# Mutating a nanobody against a tRNA-binding domain-containing protein

The starting design is a nanobody that meets its target, a tRNA-binding domain-containing protein, mainly through its CDR3 loop.

Target: MESQDKNLELIQFADFLKVEIRVGTIVSVEDYPEARKPAYKLTIDFGELGVKKSSAQITDRYPKETLLGKQVIAVVNFPKKQIGKFISEVLTLGLPDENGHVVLLEPTYKIPNGGRLF

Starting nanobody: AVQLQASGGGFVQPGGSLRLSCAASGFTVSFVYMGWFRQAPGKEREFVSYINAGGDSTYYEDSVKGRFTISRDNSKNTVYLQMNSLRAEDTATYYCAATLLFAGLESPEAYDYWGQGTQVTVSS

Modelled complex:
Amino acid sequence: MESQDKNLELIQFADFLKVEIRVGTIVSVEDYPEARKPAYKLTIDFGELGVKKSSAQITDRYPKETLLGKQVIAVVNFPKKQIGKFISEVLTLGLPDENGHVVLLEPTYKIPNGGRLF
Amino acid sequence: AVQLQASGGGFVQPGGSLRLSCAASGFTVSFVYMGWFRQAPGKEREFVSYINAGGDSTYYEDSVKGRFTISRDNSKNTVYLQMNSLRAEDTATYYCAATLLFAGLESPEAYDYWGQGTQVTVSS
């Protein structure tokens, strides 16, 4: 275990609550031609929190048509990030598969947009 | 606190090799995307390579593909850039960086945490 230990820093409940993680539904998917790698611009409806934009290099696993109406999980309380002319408003969450392609996170059942992860 | 420490630069003749190291503290390198960038005098910082979070998938700028290898040693919490068959055009300050984003990974603007640079000079 010495080789795997030891950047695990324990947190408190209050630390967990600082990260605001919400469910949203993808309502628009556009190609992101300014990106050097194939990517999408996502428009995501977070219910009462409003509609937010994100970008994602997910073209390997997700044809555009499979994304409309899909729920995703995102951090909504980072500062906005400017990437070229695009402003990313939320951090859409995903996990890399064994080939390094991103797999999105979603609830196993649909829930109301804006639902907070706890 | 999050820190990235890049090292291993130096002077080398064309065709030579160097290995750069990027040691991280304050986070686990396998939980984020780690990238290498370089900047020659008078030029913009350019993408070199990245390694994915959690896996061993790697990506390279076309001009270094087949010559450079990014790798990760979890026991030392360190990412490496092995640079072989070096050319004069590879002369630059090399920077390592980290991000949680999985878009725009070839763009410096996607990375929030940066190491200080290490100089690589390739000259005959």

Numbering runs sequentially along each chain, without an antibody scheme. In CDR3, Phe102 sits among target Ala56, Ile58, Thr92 and Val102, flanked by binder Leu100, Leu101 and Ala103. Binder Ala110 and Asp112 hold target Lys81 through a backbone hydrogen bond and a salt bridge, while binder Tyr59 and Glu106 rest against target Lys37.

Every structure and binding outcome here is computed, not measured. Each mutant is compared with its parent, the best design so far.

## 1. S57A + F102Y

What follows from S57A in CDR2 with F102Y in CDR3?

The predicted gain is large, and this mutant becomes the parent. Tyr102 keeps target Ala56, Thr92 and Val102 as neighbours, trades Ile58 for packing against Gln57, and hydrogen-bonds to the Thr92 backbone. Binder Leu100 also reaches target Phe78. Ala57 gives up serine's faint contact with target Asn99 and Gly100. The added hydroxyl is a plausible cause, but neither mutation is tested alone.

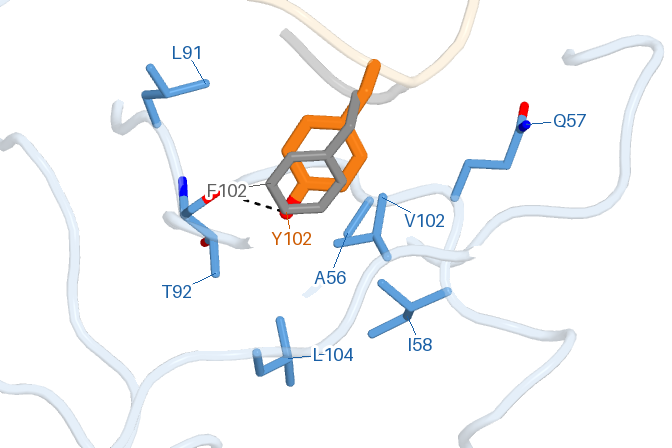
F102Y, with the old side chain gray, the new one orange and target residues including Ala56, Gln57 and Thr92 blue. In every panel, a dashed line is a polar contact in that particular model; the description keeps to bonds found in a majority of the models.

## 2. Y111D

How does Y111D in CDR3 fare?

It brings a large predicted loss. Tyr111 only grazes target Lys81, yet the mutant cannot be placed reliably. The contacts do not explain this; the ring may support the loop's shape.

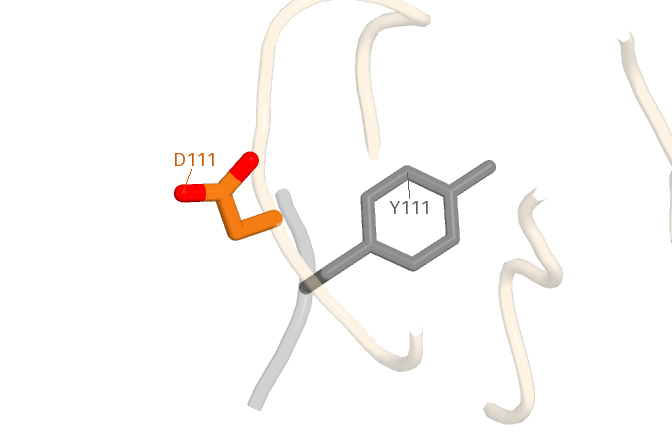
Y111D, with no target residue near enough to draw.

## 3. Y33F + L100F

What happens with Y33F in CDR1 and L100F in CDR3?

A large loss is predicted, with no dependable binding arrangement. In the parent, Tyr33 brushes target Val102 and Leu100 fits against target Phe78 and Leu91. The missing hydroxyl, the bulkier ring or both could be responsible.

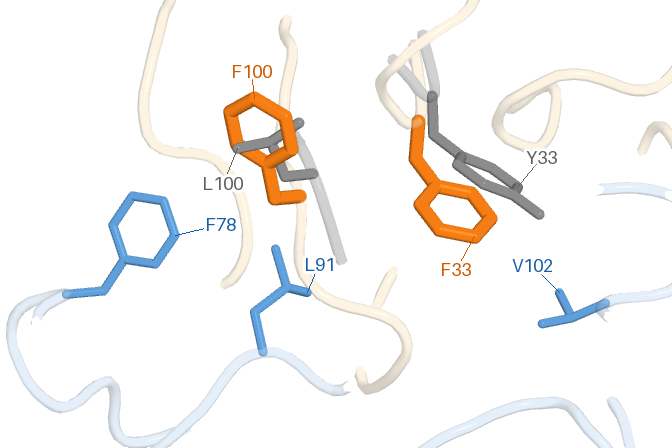
Y33F + L100F beside target Phe78, Leu91 and Val102.

## 4. L100Y

What does L100Y do in CDR3?

It gives a predicted loss. Tyr100 retains leucine's contacts with target Phe78 and Leu91 and adds Lys81, while binder Tyr102 reaches target Leu91. Extra contact need not mean better fit: this patch may prefer a branched aliphatic side chain to a polar-tipped ring.

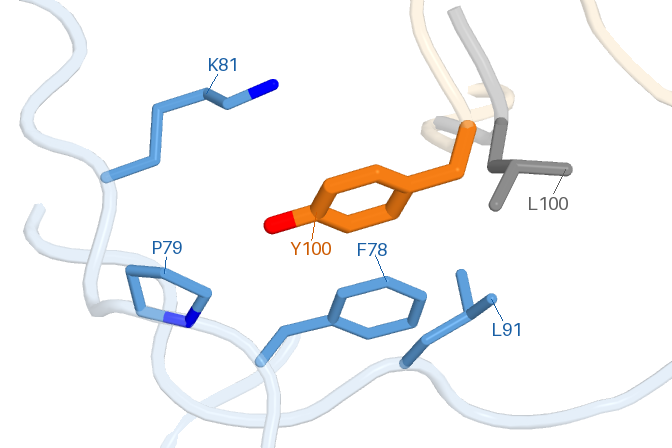
L100Y beside target Phe78, Lys81 and Leu91.

## 5. Y59V + L100Y

What if Y59V in CDR2 accompanies L100Y?

The pair produces a large predicted loss. The parent's Tyr59 leans on target Lys37, but the mutant has no trustworthy placement. Since L100Y alone costs less, valine probably adds to the damage, perhaps by offering lysine neither a broad surface nor an opposite charge.

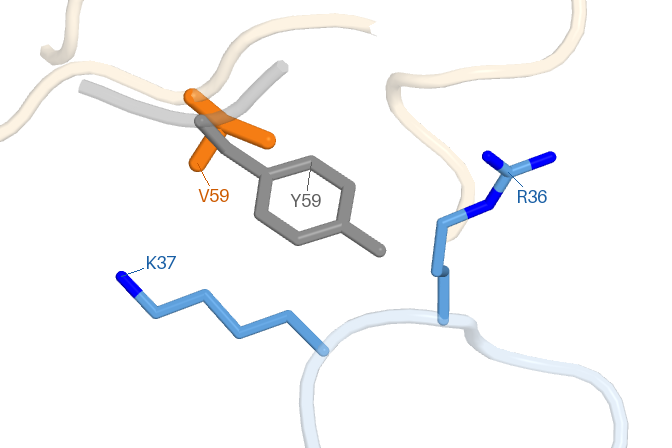
Y59V beside target Arg36 and Lys37.

## 6. E106Q

How does CDR3 respond to E106Q?

The result is a large predicted loss, and the model finds no convincing complex. Glu106 lies against target Arg36 in the parent. Glutamine is similar in size but neutral, which suggests that negative charge matters beside this basic loop.

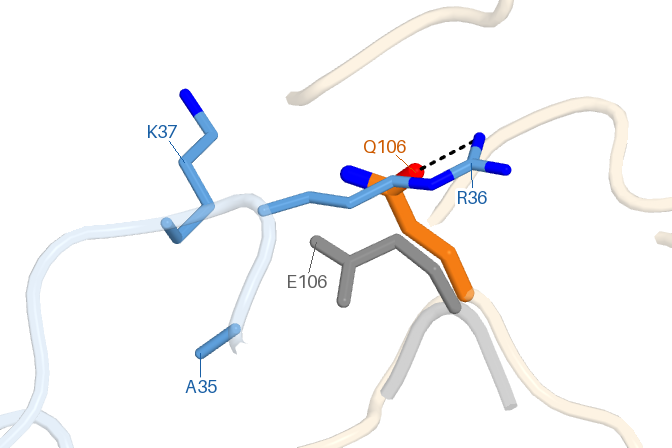
E106Q beside target Ala35, Arg36 and Lys37.

## 7. Y59D

What comes of Y59D in CDR2?

A predicted gain makes this the new parent. Asp59 keeps tyrosine's contact with target Lys37 and adds packing and a salt bridge with Arg36. That arginine also meets binder Phe47 and hydrogen-bonds to the backbone of binder Tyr60, both in the framework, while binder Glu106 reaches target Ala35. Charge pairing probably helps seat the basic loop.

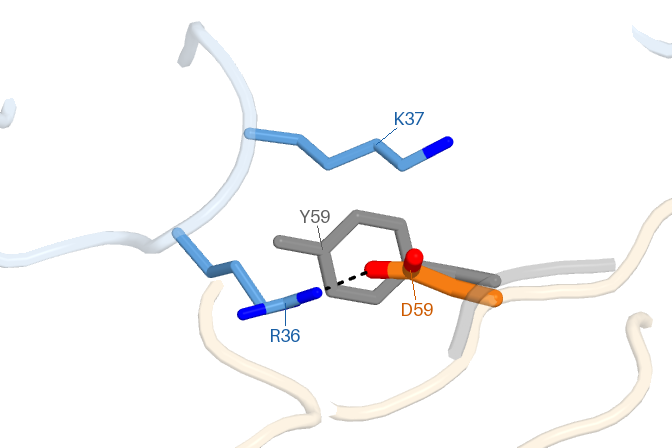
Y59D beside target Arg36 and Lys37.

## 8. Y102N

What is the effect of Y102N in CDR3?

The predicted loss is large. Asn102 still touches target Ala56 and makes a backbone hydrogen bond with Gln57, but loses Val102 and both the packing and the hydrogen bond at Thr92. Binder Ala103, Glu106 and Glu109 also shed contacts. Asparagine seems too short to fill the site.

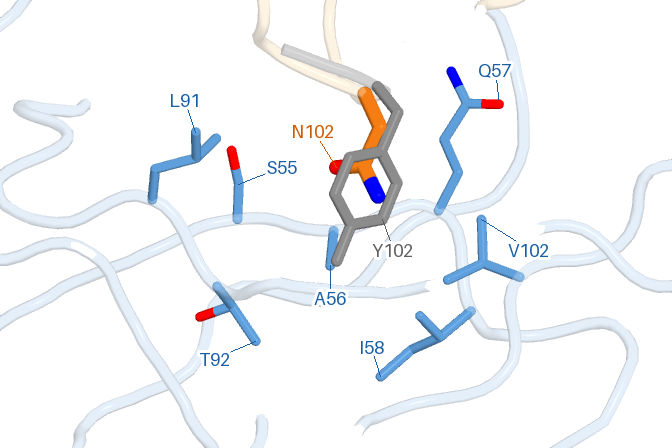
Y102N among target Ala56, Gln57, Thr92 and Val102.

## 9. G104M

Where does G104M in CDR3 lead?

It yields a predicted gain and is carried forward. Gly104 hardly reaches target Ala35, whereas Met104 lies against Tyr32, Glu34, Ala35 and Ile83 of the target. Its flexible, nonpolar side chain probably fills unused space, outweighing the contacts that binder Ala103 loses with target Gln57 and binder Glu106 with target Ala35.

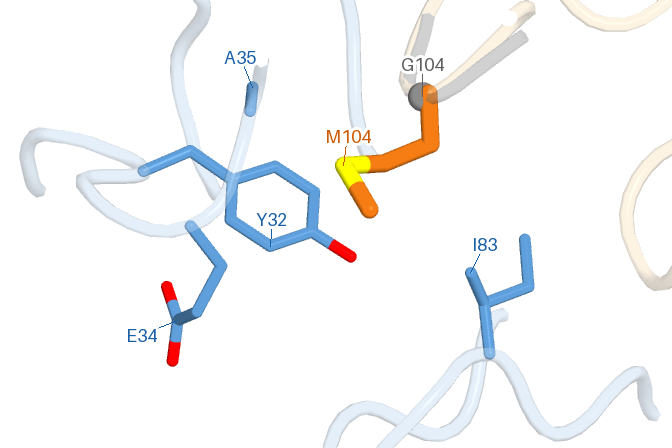
G104M among target Tyr32, Glu34, Ala35 and Ile83.

## 10. T99Q

How does T99Q in CDR3 turn out?

It causes a large predicted loss. Thr99 only skims target Lys81, so direct contact does not explain why the mutant lacks a reliable placement. A short, branched residue may be needed to shape the base of the loop.

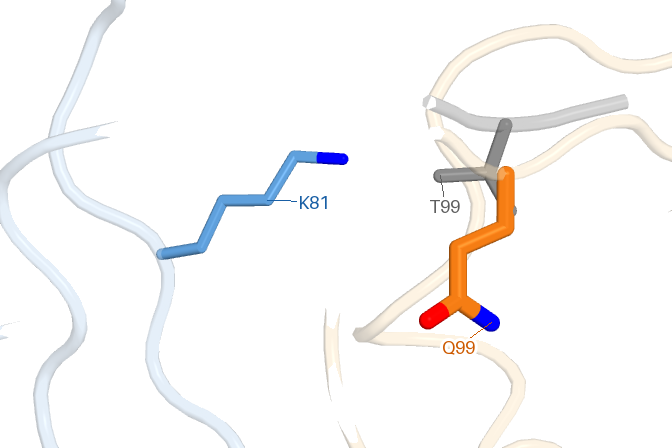
T99Q beside target Lys81.

## 11. F31Y

What does F31Y in CDR1 bring?

The prediction is essentially unchanged, and the parent stays. Phe31 has no lasting target contact and Tyr31 merely brushes target Leu8, so the hydroxyl seems to have little to work with.

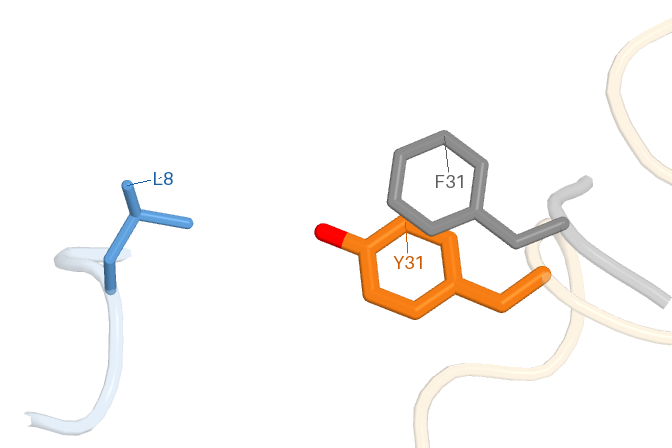
F31Y beside target Leu8.

## 12. S30R

What results from S30R in CDR1?

Predicted binding holds level, and the mutation is not kept. Neither serine nor arginine steadily engages the target, so the added charge apparently finds no partner.

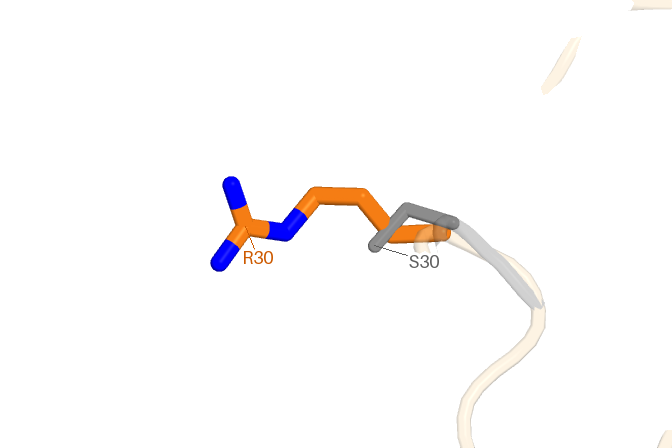
S30R, with no target residue near enough to draw.

## 13. L101V + A103F

How do L101V and A103F fare together in CDR3?

They give a predicted loss. Val101 preserves leucine's contact with target Lys81. Phe103 keeps target Ser55 and Ala56 and adds Tyr32, Ala39 and Ile83. However, binder Phe47 and Asp59 lose their packing against target Arg36, and binder Met104 leaves target Glu34. The ring may displace its neighbours, though the shorter valine could also contribute.

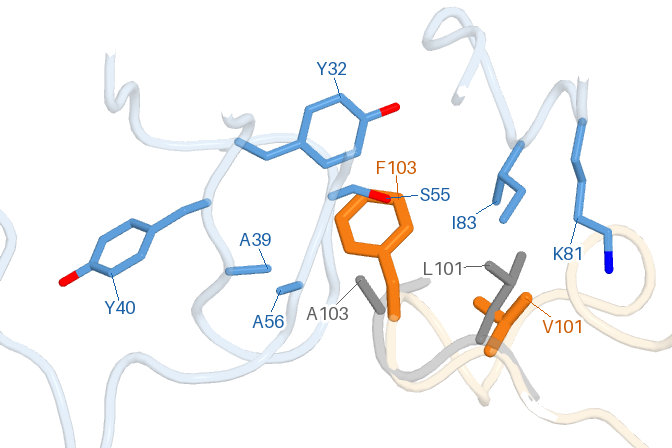
L101V + A103F among target Tyr32, Ser55, Ala56, Lys81 and Ile83.

## 14. Y102N

What does Y102N do now that the parent carries Met104?

A loss is again predicted, though smaller than before. Asn102 keeps target Ala56 and the backbone pairing with Gln57, adding a hydrogen bond to that residue's backbone. It loses target Thr92 and Val102, and binder Asp59 no longer nestles against target Arg36. The new polar contact apparently cannot replace tyrosine's reach.

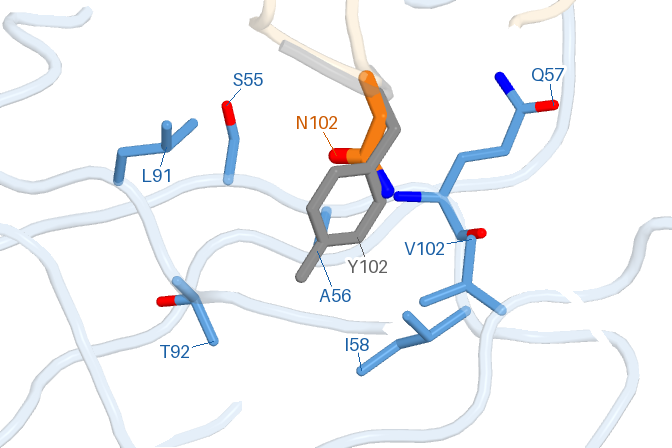
Y102N among target Ala56, Gln57, Thr92 and Val102.

## 15. Y102R + E109R

What happens when CDR3 takes Y102R and E109R?

A large predicted loss follows. Arg102 retains target Ala56 and the hydrogen bonds to Gln57 and Thr92, but not the packing against Thr92 and Val102. Arg109 touches target Ile83 as glutamate does, while binder Met104 loses target Glu34 and Ala35. Poorer packing or added positive charge near a basic surface could be the cause; the two mutations cannot be separated.

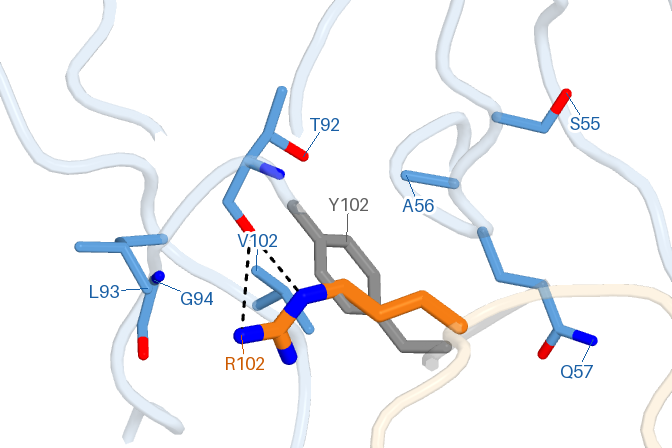
Y102R among target Ala56, Gln57, Thr92 and Val102.

## 16. T28R

How does T28R in CDR1 compare with the parent?

The two are about even in the prediction, so the parent stands. Neither Thr28 nor Arg28 makes persistent contact with the target, which probably explains the indifference.

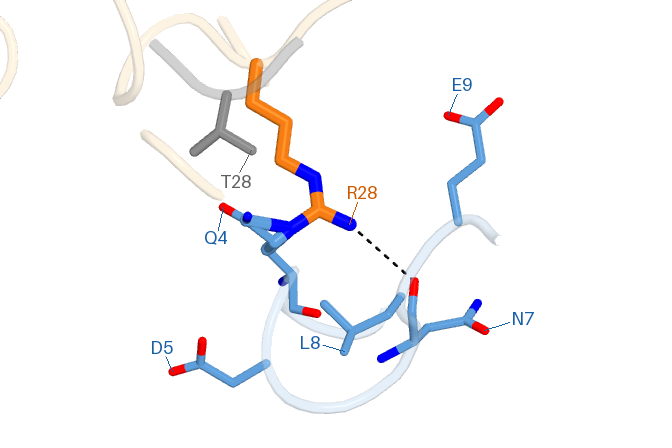
T28R near target Gln4, Asp5, Asn7, Leu8 and Glu9.

## What this target wants from a binder

The best design is mutant 9, carrying S57A + Y59D + F102Y + G104M. It shows a large predicted gain over the start, with a confidently modelled interface.

Final nanobody: AVQLQASGGGFVQPGGSLRLSCAASGFTVSFVYMGWFRQAPGKEREFVSYINAGGDATDYEDSVKGRFTISRDNSKNTVYLQMNSLRAEDTATYYCAATLLYAMLESPEAYDYWGQGTQVTVSS

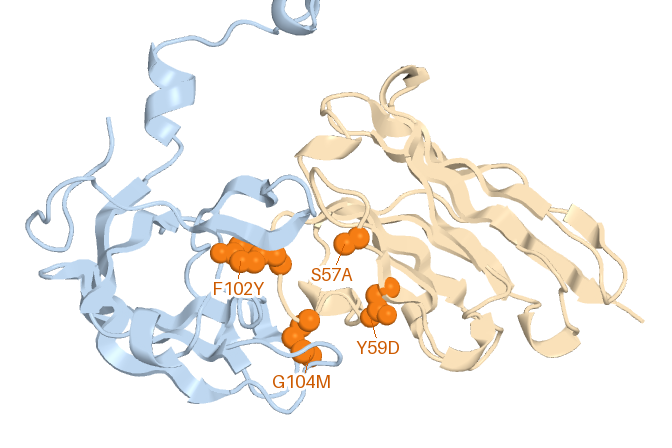
The final complex, with the target pale blue, the binder pale orange and side chains that differ from the start as orange spheres.

The predictions favor a closely fitted CDR3. Binder position 102 suits tyrosine, which combines packing against target Ala56, Thr92 and Val102 with hydrogen bonds to the target backbone. Position 104 benefits from a flexible nonpolar side chain reaching target Tyr32 and Ile83, and position 100 suits leucine against target Phe78 and Leu91.

They also favor acidic partners for the target's basic residues. Binder Asp59 and Asp62 form salt bridges with target Arg36, whose backbone hydrogen-bonds to binder Glu106. Binder Asp112 pairs with target Lys81, although neither Asp62 nor Asp112 is tested by mutation.

The predictions argue against shortening binder Tyr102, neutralizing Glu106 or placing a ring at 100. Less certainly, because they come in paired mutations, they disfavor bulk at 103 and arginines at 102 and 109. Binder Thr99 and Tyr111 are best kept despite their slight contacts, while the CDR1 mutations at 28, 30 and 31 offer no predicted benefit.